A phenylalanine in a loop, close to a helix bearing both hydrophobic and acidic side chains, marks the site considered here on a DUF6894 domain-containing protein from Hyphomicrobiales. The binder is a nanobody. All structures and binding effects are computed, and none has been measured.

Target sequence: MPRYFFHARVDGDLIPDREGFELRDADQAWRAATAVAVDLVEGESAGVALSIVIVVDDGAGNIVLEMPVSEAIASLDCPPRSN

Starting nanobody: QVQLVESGGGVVQPGRSLRLSCAASGSISFVIKMGWYRQAPGKQRELVASISVFTNRANYADSVKGRFTISRDNSKNTMYLQMNSLKPEDTAVYYCYARVLVFDYNSPLTRVMYWGQGTQVTVSS

Predicted complex (target, then binder):
Amino acid sequence: MPRYFFHARVDGDLIPDREGFELRDADQAWRAATAVAVDLVEGESAGVALSIVIVVDDGAGNIVLEMPVSEAIASLDCPPRSN
Amino acid sequence: QVQLVESGGGVVQPGRSLRLSCAASGSISFVIKMGWYRQAPGKQRELVASISVFTNRANYADSVKGRFTISRDNSKNTMYLQMNSLKPEDTAVYYCYARVLVFDYNSPLTRVMYWGQGTQVTVSS
Repeated sequence: MPRYFFHARVDGDLIPDREGFELRDADQAWRAATAVAVDLVEGESAGVALSIVIVVDDGAGNIVLEMPVSEAIASLDCPPRSN
Repeated sequence: QVQLVESGGGVVQPGRSLRLSCAASGSISFVIKMGWYRQAPGKQRELVASISVFTNRANYADSVKGRFTISRDNSKNTMYLQMNSLKPEDTAVYYCYARVLVFDYNSPLTRVMYWGQGTQVTVSS
């Protein structure tokens, strides 16, 4: 399985994912990034969380996706969440 | 599977300090958040502090803000709660937790909470 690394860009600074995660493909990586974005919003004031960008790479330096938390939340559009 | 083991609880006088530790072990897991809850006798479990694994940003309950500090040791899968200026109302069982994404072959990735067994903190004069 490919391994993906989920970094956070906060105020221009990149906070690296140290371990990475084995996922089936980029679609799963996208779903995982969405779940991370939801978690960030639930745990913080929305203003702070919405300024964060999740950056996913494949461990070889290739950026697989960049997901602004604000765009992830907008695409979910009030999903039912267990808290 | 993630296993969490707390340590560092005890009995102390008001105004003193304690440092709790939570060591995480087990299978590789997508940990997204760690933190501490506490539960005093007859009360609901309440969030004390949490820290995002991805941003290293901390969040605190108002009752502990300025007195408690959560941190992680990047080299050890260990989380700490430094508790300063302890008060009798801080008396509780303290639980560490981890929020984890797990792969489910039959459904999308899910968020699961793992809990430690708890460590008692008692602040009495």

Residues are numbered sequentially along each chain, without an antibody numbering scheme. Mutations are always in the nanobody, and each design is built on and compared with the reference, the best design so far.

The first design combines S29W and F30L in CDR1, R57G in CDR2 and Y105S in CDR3. Originally, F30 packs against the target's F6, F21 and V36, and R57 against its V48, while S29 and Y105 only graze it. The set probably impairs binding. No reliable pose emerges, so the contacts cannot explain why, and the starting nanobody remains the reference.

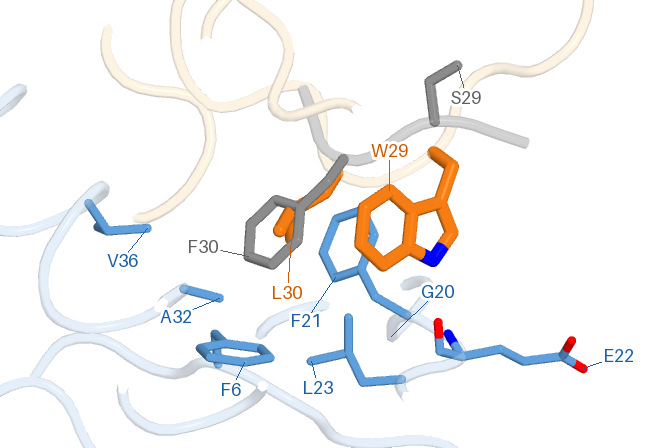
S29W and F30L are overlaid on the earlier pose near target F6, F21 and V36, with old side chains gray, new ones orange and target residues blue. Only one of the repeated predictions is pictured each time, with dashes for its possible hydrogen bonds; some don't hold up in repeat predictions, and the text doesn't count them.

The next design pairs F30M with I32L, at a CDR1 position resting against the target's D39. Following these mutations, the target is predicted to be bound better. M30 keeps target F6 and F21 and trades V36 for A32, while L32 covers both V36 and D39. Flexible methionine and leucine may fit this surface more easily than a ring and a β-branched side chain. Both are carried forward.

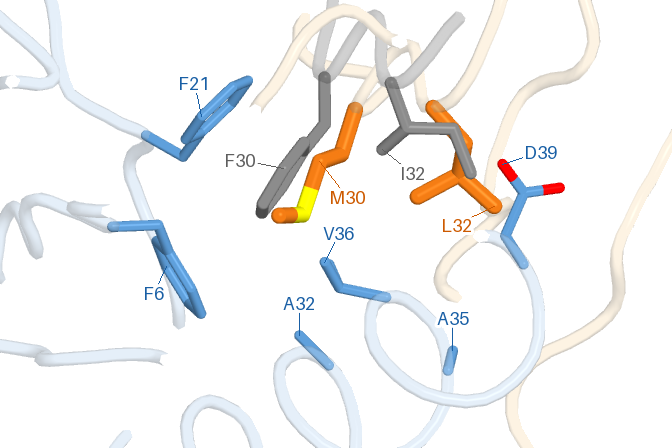
F30M and I32L are shown with target F6, F21, A32, V36 and D39.

L32I restores the isoleucine beside target V36 and D39, while L101F enlarges a CDR3 residue lying on the target's A32 and A35. The modelled complex shows greatly impaired binding, and the pair is discarded. Its pose is uncertain, though a ring might crowd the helix where these alanines allow a close approach.

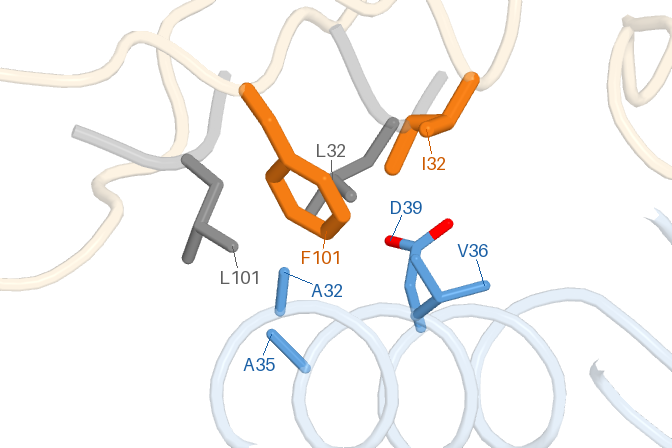
L101F and L32I are shown with target A32, A35, V36 and D39.

K33N, S52M, F54L and L101Y come next. In the reference, K33 of CDR1 forms a salt bridge with target D39. In CDR2, S52 brushes target L40, and F54 packs on target F6, F21 and V36. These mutations probably impair binding and are not kept. M52 and Y101 make added contacts, but N33 offers only a hydrogen bond to target D39, L54 exchanges target F21 for A8, and L109 leaves target R31. The losses may outweigh the extra packing.

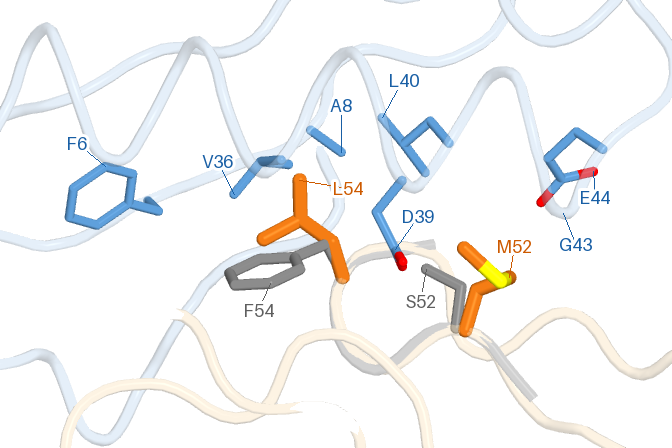
F54L and S52M are shown with target F6, A8, V36, D39 and L40.

R99L, F103H and L109V all alter CDR3. R99 pairs with the target's D39 and E42, F103 packs on its L23, Q28 and A32, and L109 on its R31. With these mutations, the target is expected to be bound less well, so the reference stands. H103 lies on target F21 and L23, while L99 and V109 make only glancing contact. Removing a positive charge from an acidic patch is a plausible cost.

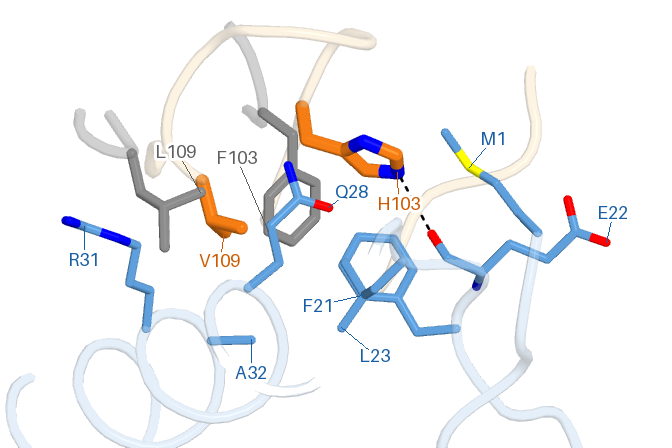
F103H and L109V are shown with target F21, L23, Q28, R31 and A32.

In CDR2, T55I replaces a threonine that touches target V10 and hydrogen-bonds to target E44, while N56A replaces a residue with no lasting contact. The predicted complex shows improved binding and becomes the reference. I55 packs against the target's V10, L40, E44 and I52, a largely hydrophobic group that should suit isoleucine. Nanobody S52 now hydrogen-bonds to target E44 and R57 rests on target V48, although K33 loses its salt bridge.

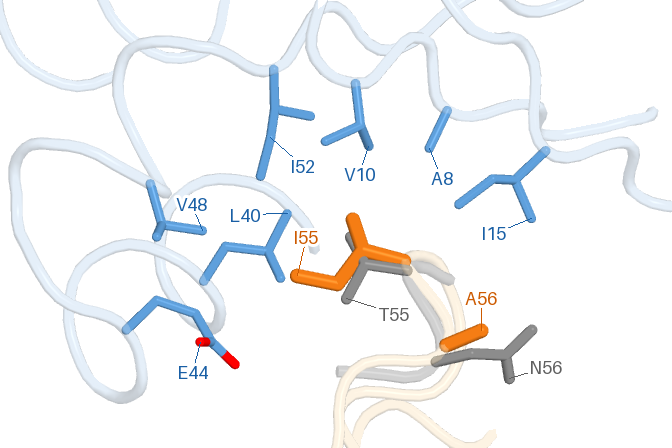
T55I and N56A are shown with target V10, L40, E44 and I52.

M30W and F54Y enlarge the residues sharing the target's F6 and F21, and R57I replaces an arginine that pairs with its E44 and touches its V48. Together they probably impair binding severely and are dropped. Y54 hydrogen-bonds to the target backbone at F6, H7 and A8, but the pose shifts: I57 has no steady partner, L32 leaves target V36, and I55 leaves target V10. The larger rings may displace their neighbours.

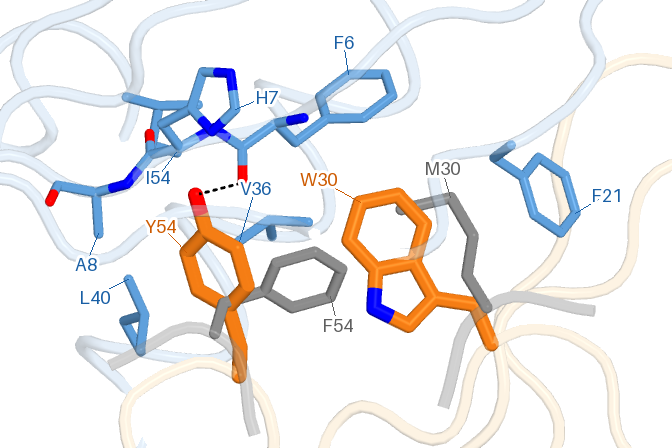
F54Y and M30W are shown with target F6, H7, A8, F21 and V36.

Another design combines M30W with F54W, at the same positions over target F6 and F21, leaving R57 intact. The target is predicted to be bound much less well, and the reference is unchanged. W54 hydrogen-bonds to the backbone of target F6, but W30 loses that residue, L32 again leaves target V36, and F103 leaves target L23. Crowding is the likely explanation.

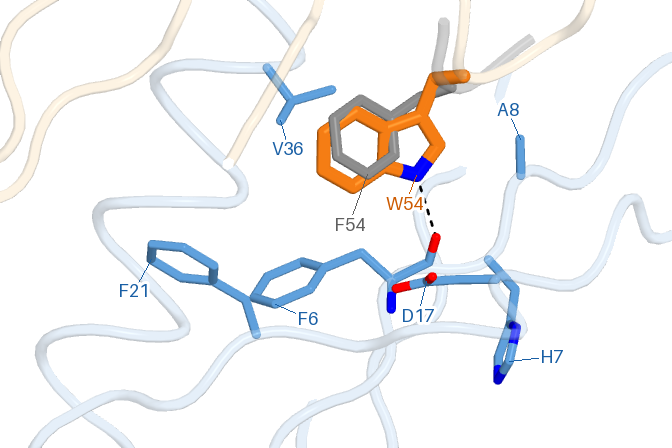
F54W is shown with target F6, H7, A8, F21 and V36.

L32V shortens the leucine over target V36 and D39, and N59L replaces a CDR2 asparagine hydrogen-bonded to target E44. The computed complex shows sharply impaired binding, so neither is retained. V32 no longer reaches target V36, and L59 only skims target G43. Lost packing and a lost polar partner could both contribute.

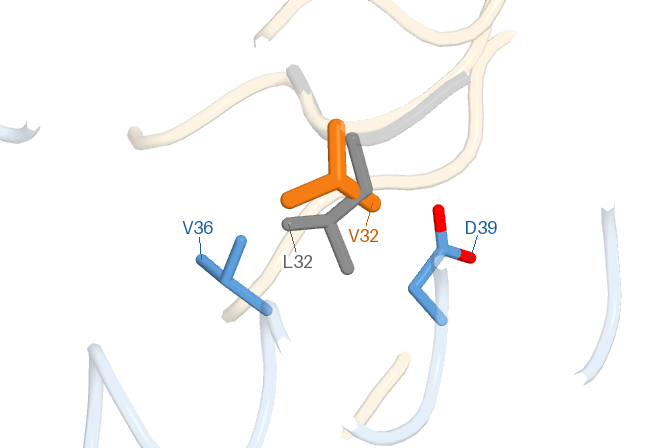
L32V is shown with target V36 and D39.

M30I, S52H, F54E and L101Y follow. The original M30 and F54 cover the target's phenylalanines, S52 hydrogen-bonds to its E44, and L101 rests on its A32 and A35. This combination probably impairs binding greatly and is set aside. There is no dependable pose to interpret, although burying glutamate among hydrophobic residues is generally costly.

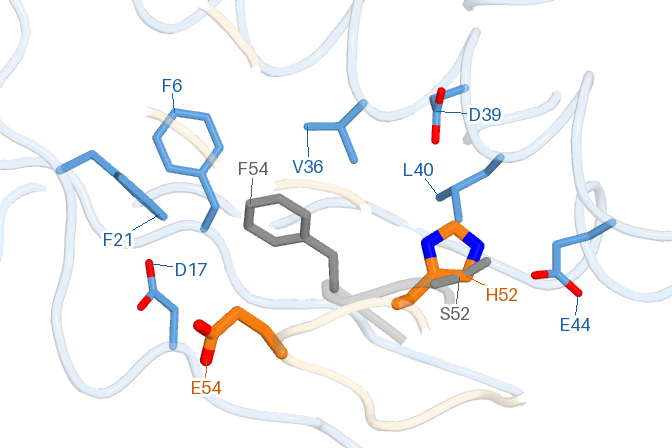
F54E and S52H are overlaid on the earlier pose near target F6, F21, V36 and E44.

I28N and S29Y alter CDR1, where I28 has no stable contact and S29 grazes target F21, while F54V shrinks the residue on target F6, F21 and V36. Following these mutations, the target is expected to be bound better, and all are adopted. N28 packs on target F21 and hydrogen-bonds to the backbone of target E22. Y29 still only grazes F21, and V54 keeps just target V36, but nanobody L101, F103 and L109 now reach F21 too. The loops may settle more closely around this ring. A smaller residue at 54 need not be the cause, since F54L appeared in a design predicted to be weaker.

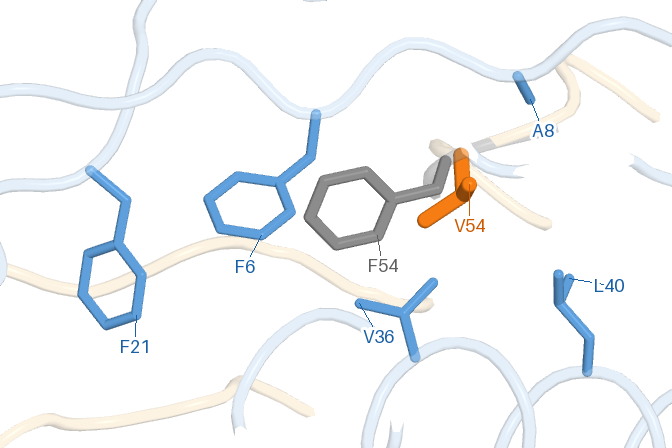
F54V is shown with target F6, F21 and V36.

F103V, L109I and M113E change CDR3. F103 touches the target's M1, F21, L23 and Q28, L109 touches its F21, Q28, R31 and A32, and M113 has no regular partner. The modelled complex shows improved binding and becomes the reference. V103 retains target F21, I109 retains all its partners except F21, E113 stays clear of the target, and M30 gains target V36. These contacts do not readily explain the gain.

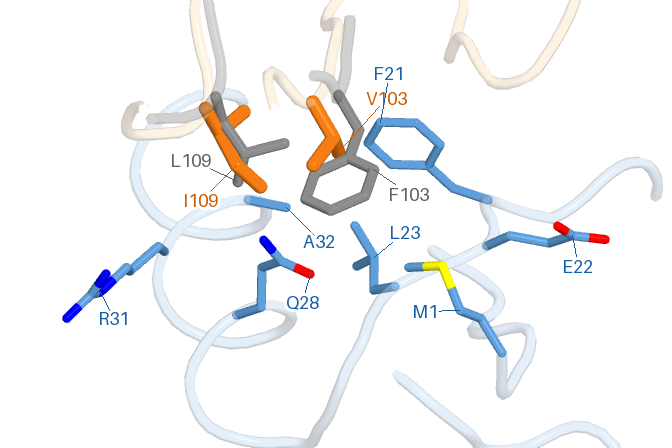
L109I and F103V are shown with target F21, L23, Q28, R31 and A32.

The next design contains L32H, S52H, R57K and L101F. L32 lies on target V36 and D39, S52 and R57 lightly touch target E44, and L101 sits on target F21, A32 and A35. The set probably impairs binding greatly and is not kept. H32 hydrogen-bonds to target D39, while H52 and K57 engage target E44. However, F101 loses target F21 and A32, N28 loses its packing and hydrogen bond, and M30 leaves target V36. The new polar bonds apparently cannot offset this disruption.

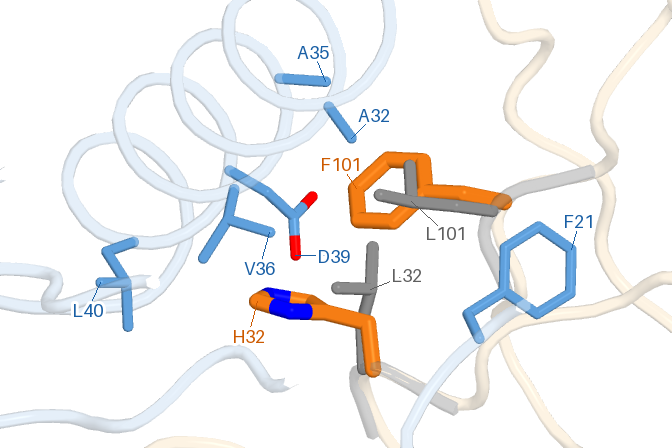
L101F and L32H are shown with target F21, A32, A35, V36 and D39.

L32I and L101M make subtler substitutions for the leucines against the target's helix, around A32, A35, V36 and D39. The target is predicted to be bound far less well, leaving the reference in place. I32 loses target V36, M101 trades target A35 for V36, and N28 and M30 lose the same contacts as in the preceding design. Shape seems to matter here as well as hydrophobicity, though neither mutation is tested alone.

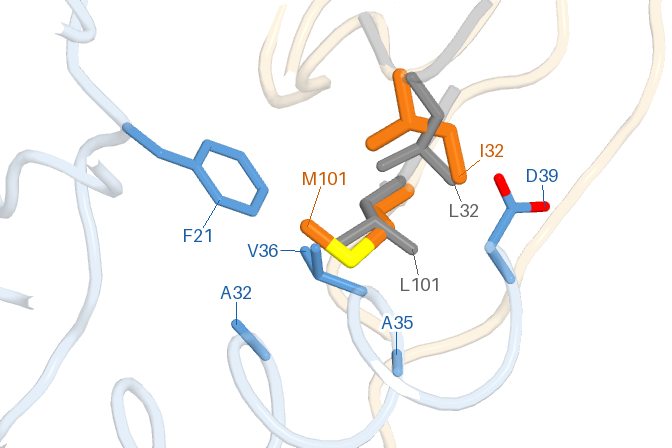
L101M and L32I are shown with target F21, A32, A35, V36 and D39.

K33V, S52Q, A58I and S107G span all the CDRs. K33 skims target G43, S52 skims target L40 and E44, and A58 and S107 make no persistent contact. The computed complex shows improved binding, and the set is carried forward. Q52 packs on target L40, V33 and G107 touch the target lightly, and I58 stays away. Glutamine's longer reach may help, but its share cannot be separated from the rest.

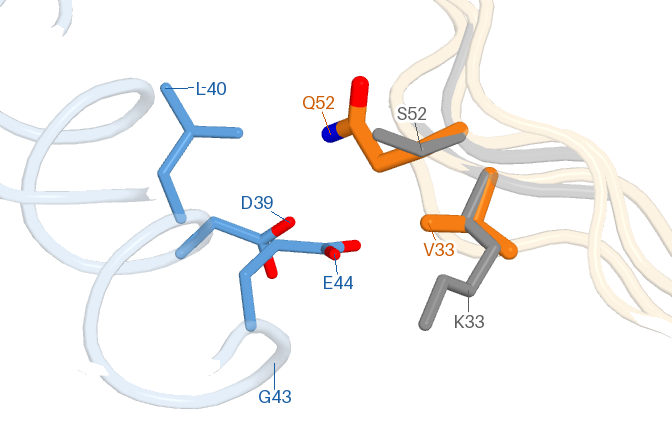
S52Q and K33V are shown with target D39, L40, G43 and E44.

Q52R replaces the glutamine on target L40, alongside V102I and P108N in CDR3, where V102 grazes target F21 and P108 has no steady contact. These mutations probably make little difference to binding, and the reference is retained. R52 keeps target L40 and forms salt bridges with target D39 and E44, while I102 and N108 make only faint contact. The cost of stripping water from the charges may cancel their attraction.

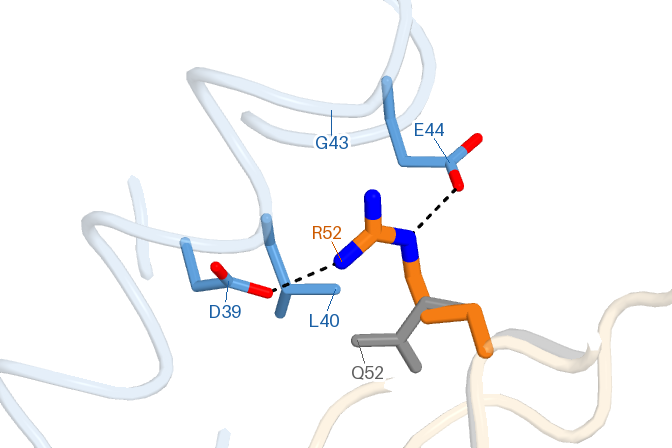
Q52R is shown with target D39, L40, G43 and E44.

The best design overall is the one that introduced K33V, S52Q, A58I and S107G. It has a confidently modelled interface and is predicted to bind far better than the starting nanobody.

Final sequence: QVQLVESGGGVVQPGRSLRLSCAASGSNYMVLVMGWYRQAPGKQRELVASIQVVIARINYADSVKGRFTISRDNSKNTMYLQMNSLKPEDTAVYYCYARVLVVDYNGPITRVEYWGQGTQVTVSS

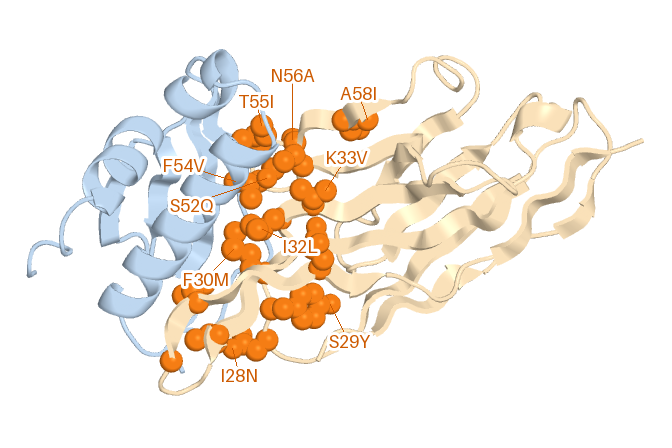
The final complex is shown with the target pale blue, the nanobody pale orange, and side chains differing from the start as orange spheres.

For this target, the predictions favor medium-sized hydrophobic side chains around its F21 and along its helix: methionine at nanobody position 30, leucine at 32 and 101, valine at 54 and 103, and isoleucine at 109. Isoleucine at 55 covers the patch formed by target V10, L40 and I52. At the margins, asparagine at 28 bonds to the backbone of target E22, and glutamine at 52 reaches target L40. Arginines meet the acidic residues, with nanobody R99 and R111 serving target D39 and E42, R57 serving E44, and framework R72 serving E19.

The predictions disfavor tryptophan at 30, tyrosine, tryptophan or glutamate at 54, replacement of either leucine at 32 or 101, and removal of R57 or R99. Because mutations were always combined, these preferences are inferences. Extra hydrogen bonds and salt bridges bring no dependable predicted gain, especially when the surrounding packing is disturbed.